Mutating a minibinder against CheY

The target was the chemotaxis protein CheY.

Target sequence: MKILVLEDDPILSDILLCHLNGHRHQTVHFCDGRLAFDALNDQKFDLLILDINVPKLSGIDLLKEIRTYQNNTPTIIITAFQDTAHLKKGFENGCDDYIKKPFDLEELDLRIKNIQKRFHIVNEEALKLDDDISLIVSKNRLLVNGISYTLTRKECKILLYLCNQKGKVVSSEELIQNLWDYHEMPSEATIRVYIKNLRTILGKDKIQTVRGNGYLFE

Starting binder sequence: MSEEDIEMLKRIAEKVVERFEEMLKNGEIVSYAVKLNGEPLFGNSSSEPNYIVRYRGHELVFLPKPRR

The predicted pose of the binder on its target:
């Protein structure tokens, strides 16, 4: 997963980043709540891990702000044991779970796993595309082996179209004609970029290029 | 199992030790210690504040000594 980590203590940050990277997560770290907010406007993340007490914009206030802009990224709050009032405010503003200091890293792993499962289970709109691949079209989220990835709207539409045509070759022209208005038609090069991005998540074997003909979802 | 868990904690300890060595060079701390399950792993200092990390029944403790 791609995880935003908001923590201003450099020692705690090293501990968190080393652990999460050791579990094959991609991390983006900020020491400053305002910088984290700006990044959330520019990038997509699969999970937020927010410490409450950081400079400029607290983890709770950051969460409140992004929720007003309909950013519903799953969020874990890091808290000191004594911050019960802040925990209540965190849940009222849409955090999905919390972990207290001092860290139990196994507890963190379990809470991350439970958020991944809860997000998958709670969304009954999940469309099963293959044995271990599911798509939540309403949220542009792709689940692969229980791991959640955020797609762009067009990436989601392309994948859904290819899966509905499973076993049939779909040309770039067919994708363009069915998924874009004639005023907004993209180039074939743009389609290739979308396909590349999907392959980064799914692997090369799931979406095959049939030279001169198009793309095939197996 | 326990061997893999210990190696994970040692990697975390090594990363934090890199930070402590930078802090020593910059004068932010004067010494540090790291303990694994109560036993010395790095350094030779005891101080506050400390940091406690738990994983699968093991405990890693970091004890940097700040400049006064």
């Amino acid at each position: 997963m791609k995880i935003l980590v908001l923590e201003d203590d450099p020692i705690l940050s090293d501990i968190l980043l080393c652990h999460l990277n050791g579990h094959r997560h991609q991390t983006v770290h900020f020491c400053d709540g305002r910088l984290a907010f700006d990044a959330l406007n520019d990038q997509k993340f699969d999970l937020l891990i927010l410490d409450i007490n950081v400079p400029k914009l607290s983890g709770i206030d950051l969460l409140k702000e992004i929720r007003t802009y309909q950013n519903n990224t799953p969020t874990i709050i890091i808290t000191a044991f004594q911050d019960t009032a802040h925990l209540k405010k965190g849940f009222e503003n849409g955090c999905d779970d919390y972990i207290k200091k001092p860290f139990d890293l196994e507890e963190l792993d379990l809470r991350i796993k439970n958020i991944q499962k809860r997000f998958h289970i709670v969304n009954e709109e999940a469309l099963k595309l293959d044995d271990d691949i599911s798509l939540i079209v309403s949220k542009n989220r792709l689940l692969v082996n229980g791991i959640s990835y955020t797609l762009t709207r067009k990436e989601c539409k392309i994948l859904l179209y290819l899966c509905n045509q499973k076993g049939k070759v779909v040309s770039s022209e067919e994708l363009i004609q069915n998924l874009w208005d004639y005023h907004e038609m993209p180039s074939e090069a743009t389609i290739r970029v979308y396909i590349k991005n999907l392959r980064t998540i799914l692997g090369k074997d799931k979406i095959q290029t049939v030279r001169g003909n198009g793309y095939l979802f197996e | 199992m326990s061997e893999e868990d210990i190696e994970m904690l040692k990697r975390i300890a090594e990363k934090v030790v890199e930070r402590f060595e930078e802090m020593l060079k910059n004068g932010e701390i004067v010494s540090y210690a790291v303990k694994l399950n109560g036993e010395p792993l790095f350094g030779n200092s005891s101080s506050e504040p400390n940091y406690i990390v738990r994983y699968r029944g093991h405990e890693l403790v970091f004890l940097p000594k700040p400049r006064r």

Every structure and binding effect described here was predicted by computation, and none was measured.

The first candidate made Arg19→Asn and Tyr51→Met in the starting binder, which was the parent, meaning the best design so far. Arg19, on the binder's first helix, had touched target Pro10 and formed a salt bridge with Asp14. Tyr51, on its third strand, had hydrogen-bonded to target Asp9 and lain against Ile11 and Leu12. The candidate ranked lower. Asn19 offered Asp14 only a neutral hydrogen bond, while Met51 kept the hydrophobic contacts but lost Asp9. Either change could have been responsible.

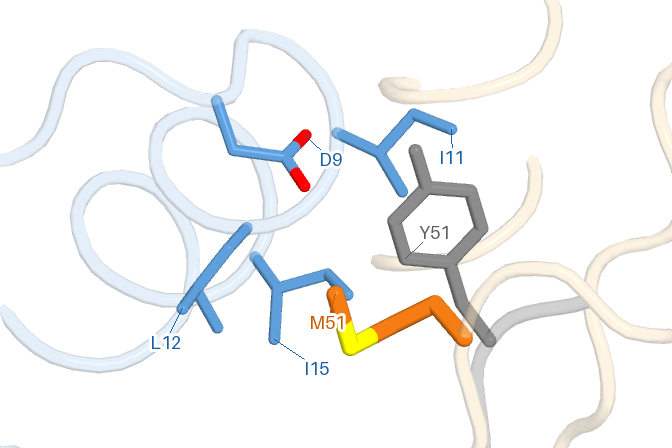
Tyr51→Met beside target Asp9, Ile11 and Leu12, with the old side chain gray, the new one orange and target residues blue. Here and below, any dashes link polar atoms that lie close in one sampled model; the text follows the consensus of the predictions, so the two can differ.

Next came Met8→Gln and Ile12→Trp, both on the first helix. Met8 had grazed target His19 and His23, and Ile12 had rested on target Ile15 and Cys18. Predicted binding was far worse. The binder could not be placed reliably, leaving no contacts to interpret, though tryptophan may have been too bulky to fit against the target helix.

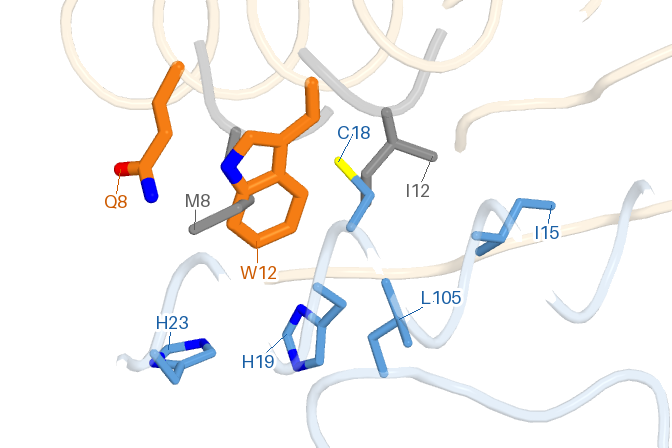
Ile12→Trp and Met8→Gln near target Ile15, Cys18, His19 and His23.

Met8→Asp was paired with Lys15→Met, changing the loosely held methionine and a helix lysine that lay against target Asp14 and Cys18. The ranking hardly moved, and the parent stayed. Asp8 only brushed target His23, and Met15 kept Asp14 but left Cys18. Elsewhere, binder Arg19 reached target Ile11, while binder Arg56 lost its salt bridge to Glu106. These shifts may have been minor or may have cancelled out.

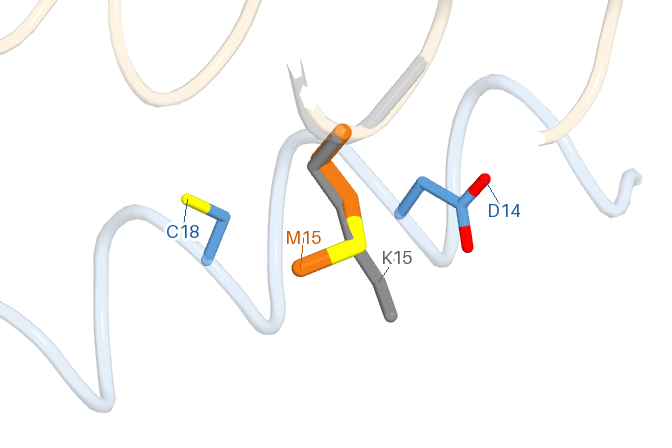
Lys15→Met beside target Asp14 and Cys18.

Another candidate combined Met8→Phe, near the target histidines, with Arg54→Val on the third strand. Arg54 had touched target Asp104 and made backbone hydrogen bonds with Phe103 and Leu105. The result was a predicted loss. Phe8 settled against target His19, Gly22 and His23, and Val54 preserved the arginine's contacts, as backbone bonds need no particular side chain. The contacts did not explain the loss.

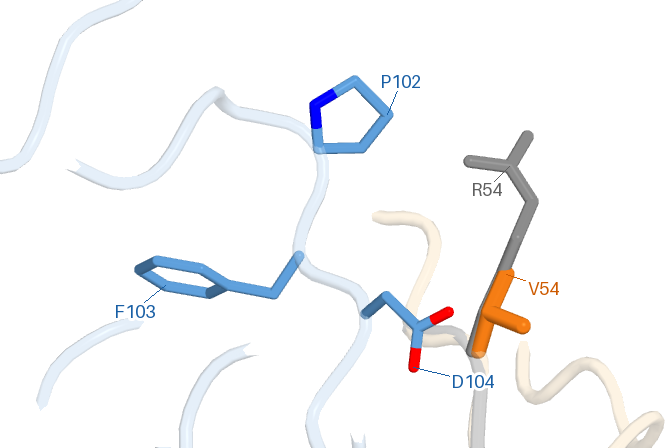
Arg54→Val beside target Pro102, Phe103 and Asp104.

Lys15→Arg and Pro66→Lys followed. Lys15 had contacted target Asp14 and Cys18, whereas Pro66, on the fourth strand, had no lasting contact with the target. Predicted binding was essentially unchanged, and neither mutation was kept. Arg15 formed a salt bridge with Asp14 but gave up Cys18, and Lys66 found no steady partner. An added salt bridge need not help, perhaps because charged groups must shed water to pair.

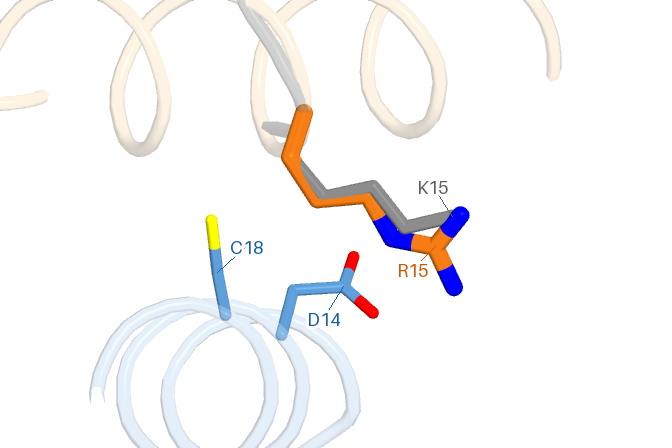
Lys15→Arg with target Asp14 and Cys18.

Met8→His and Lys15→Val again replaced the methionine skimming target His19 and His23 and the lysine over Asp14 and Cys18. This candidate ranked higher and became the parent. His8 lay against both histidines and hydrogen-bonded to His19, while Val15 retained both of the lysine's partners. Binder Val16 and Arg19 gained contact with target Ile11, and binder Tyr55 hydrogen-bonded to His23, although the salt bridge from binder Arg56 to Glu106 disappeared. The helix plausibly sat more snugly, but neither mutation could take the credit alone.

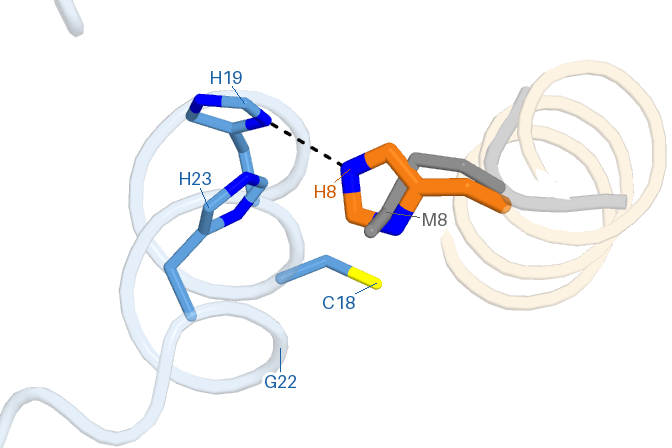
Met8→His among target Cys18, His19, Gly22 and His23.

On this parent, Val16→Phe and Arg19→Tyr were tried together. Both old residues had touched target Ile11, and Arg19 also met Pro10 and paired with Asp14. The predicted loss was large, and no dependable bound arrangement emerged. Aromatic rings a helical turn apart may have crowded the interface, and tyrosine could not replace the arginine's charge.

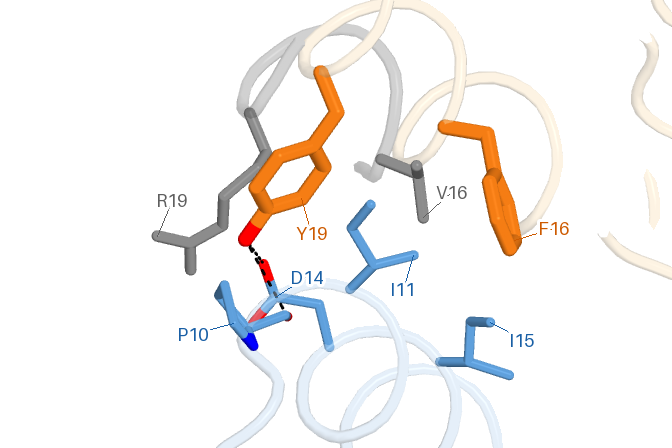
Arg19→Tyr and Val16→Phe near target Pro10, Ile11, Asp14 and Ile15.

The next pair was Ile12→Leu and Val15→Asp. Ile12 had nestled against target Ile15, Cys18 and His19, and Val15 against Asp14 and Cys18. Together they were predicted to impair binding. Leu12 lost His19, Asp15 lost Asp14, and binder Val16 came away from target Ile11. Repulsion between the aspartates was a plausible cause, as was leucine's different branching.

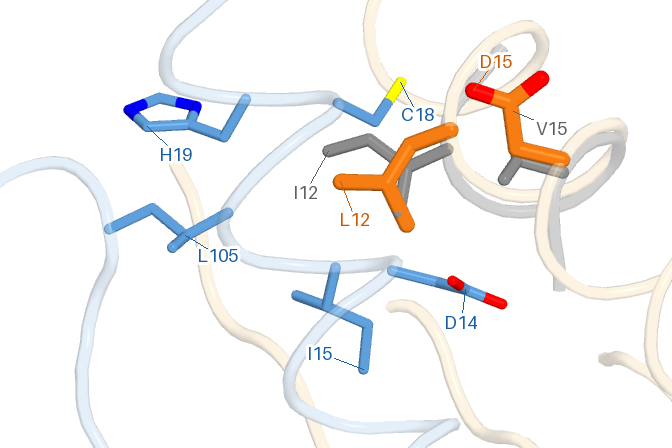
Ile12→Leu and Val15→Asp beside target Asp14, Ile15, Cys18 and His19.

His8→Gln, made alone, replaced the ring that hydrogen-bonded to target His19 and leaned on His19 and His23. It ranked lower than the parent. Gln8 hydrogen-bonded to both histidines but no longer packed against them, suggesting that polar bonds from a flexible side chain could not substitute for the ring's fit.

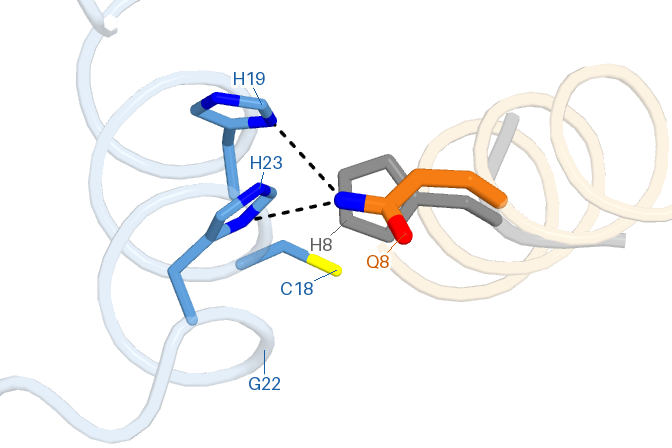
His8→Gln near target His19 and His23.

In a binder loop, Arg56→Lys changed a residue that rested against target Glu106. The candidate ranked about level with the parent, which was retained. Lys56 made the same contact, so either long, positively charged side chain seemed adequate there.

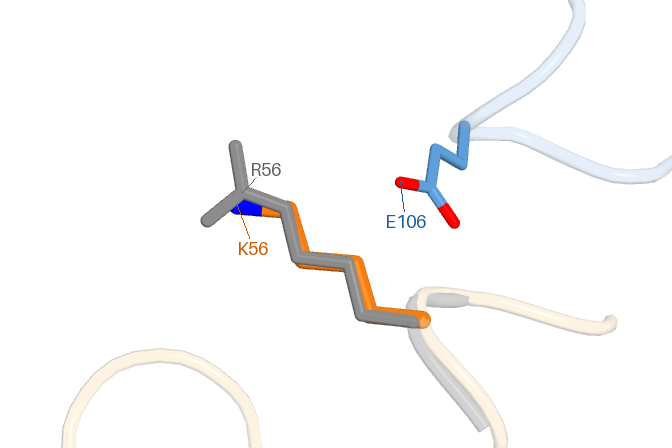
Arg56→Lys beside target Glu106.

Arg19→Val altered the helix residue that spanned target Pro10 and Ile11 and formed the salt bridge with Asp14. This design was predicted to bind worse. Val19 scarcely reached any of them. The single mutation suggested that arginine's length and charge mattered, consistent with the losses in the earlier candidates carrying asparagine or tyrosine here.

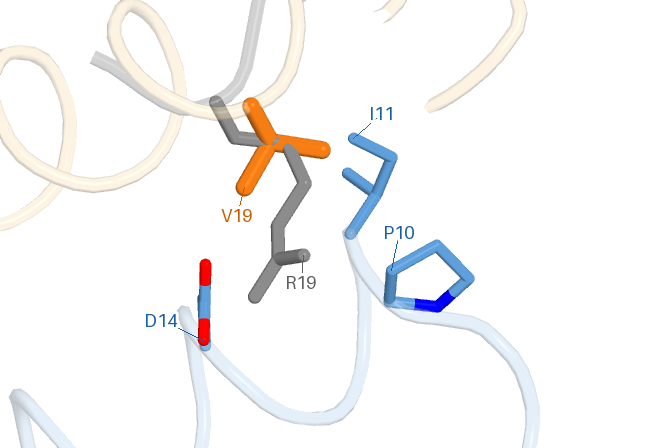
Arg19→Val with target Pro10, Ile11 and Asp14.

Ile12→Tyr exchanged the isoleucine seated on target Ile15, Cys18 and His19. The candidate ranked far lower. Tyr12 kept Cys18 and His19, hydrogen-bonded to the latter and reached target Leu105, but left Ile15. Binder Arg11 and Val16 picked up target Cys18 and Ile15 respectively, while binder His8 lost its hold on both histidines. The larger ring probably displaced His8, a cost the new contacts did not appear to repay.

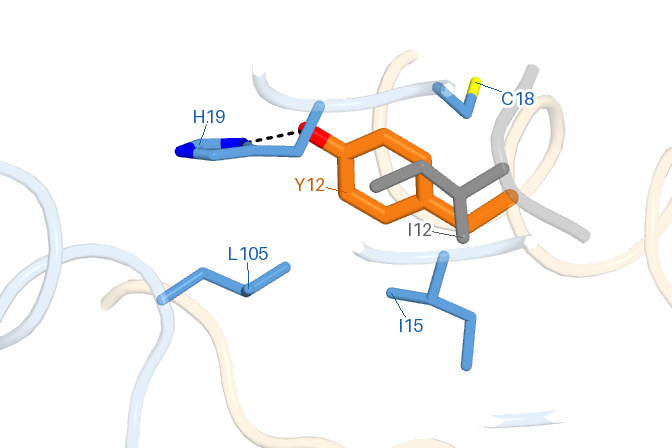
Ile12→Tyr among target Ile15, Cys18, His19 and Leu105.

His8→Phe swapped the ring that touched target His19 and His23 and hydrogen-bonded to the former. A predicted loss followed. Phe8 covered target His19, Gly22 and His23 but could not make that hydrogen bond, and binder Tyr55 lost its own bond to His23. Taken with the glutamine result, this implied that histidine suited the site by supplying packing and hydrogen bonding together.

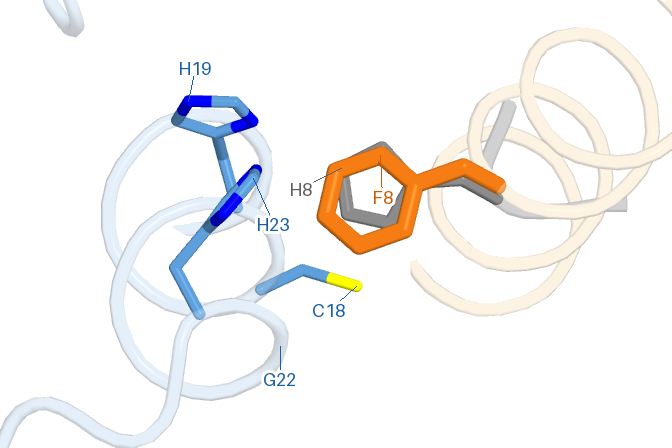
His8→Phe near target His19, Gly22 and His23.

Asn50→Ala changed a third-strand residue with no persistent target contact. It was predicted to improve binding and was carried into the new parent. Ala50 made no steady contact either, so the interface offered no explanation. An effect on the strand next to binder Tyr51 was possible but unproven.

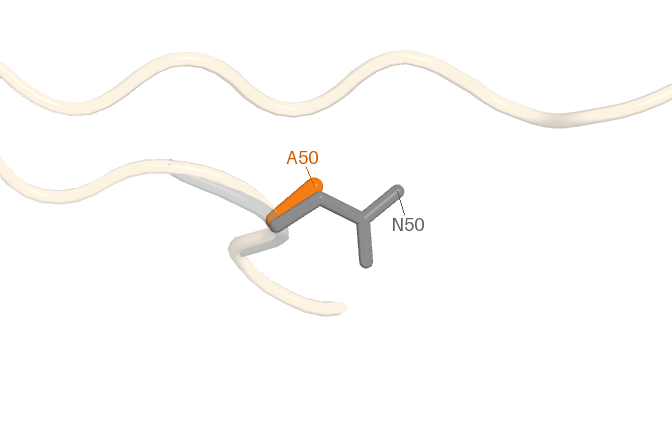
Asn50→Ala, with no target residue near enough to be drawn.

Ser31→Arg changed a first-strand residue that likewise lacked a steady target partner. Predicted binding fell sharply, and the parent stood. Arg31 did not engage the target, and the only new contact was between binder Ile52 and target Pro102. That did not account for the loss, which might have arisen within the binder's own fold.

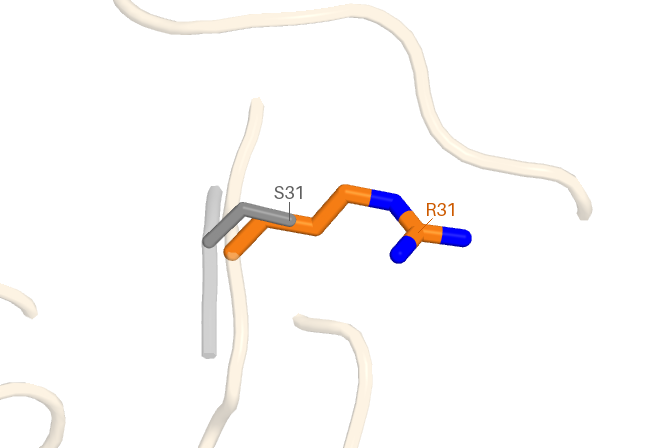
Ser31→Arg, with no target residue close enough to appear.

The best design overall carried Met8→His, Lys15→Val and Asn50→Ala. It ranked far higher than the start, and its interface was predicted with confidence.

Final binder sequence: MSEEDIEHLKRIAEVVVERFEEMLKNGEIVSYAVKLNGEPLFGNSSSEPAYIVRYRGHELVFLPKPRR

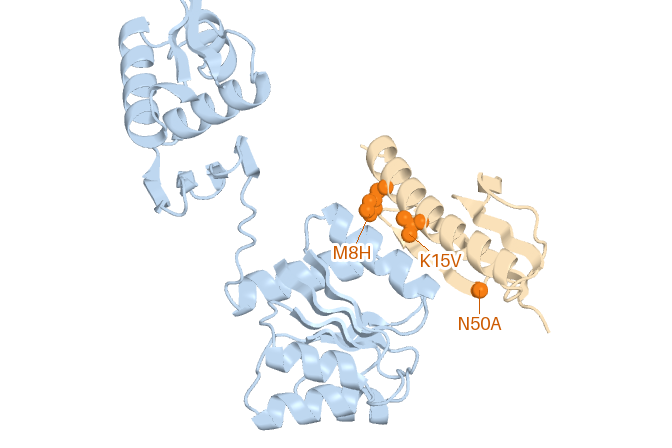
The final complex, with the target pale blue, the binder pale orange and side chains that differ from the start as orange spheres.

The predictions favored a binder whose helix and strands covered the target's hydrophobic Ile11, Leu12, Ile15 and Leu105 while pairing with the polar residues around them. On the binder helix, that meant histidine at position 8 for packing and hydrogen bonding with target His19, compact isoleucine at 12, and arginine at 19 to reach target Asp14. Binder Val15 fitted over Asp14 and Cys18, and Val16 and Phe20 covered target Ile11. On the strands, binder Tyr51 bonded to target Asp9, Val53 and Phe62 met target Ile15, the backbone at 54 paired with target Phe103 and Leu105, and Tyr55 bonded to target His23, although none of these was varied alone. Alanine was preferred to asparagine at binder position 50, and either arginine or lysine served at 56. The predictions disfavored aromatic bulk at 12, loss of the long positive side chain at 19, glutamine or phenylalanine in place of His8, and arginine at 31. Aspartate at 15 and phenylalanine at 16 were also suspect, though each was seen only alongside another mutation.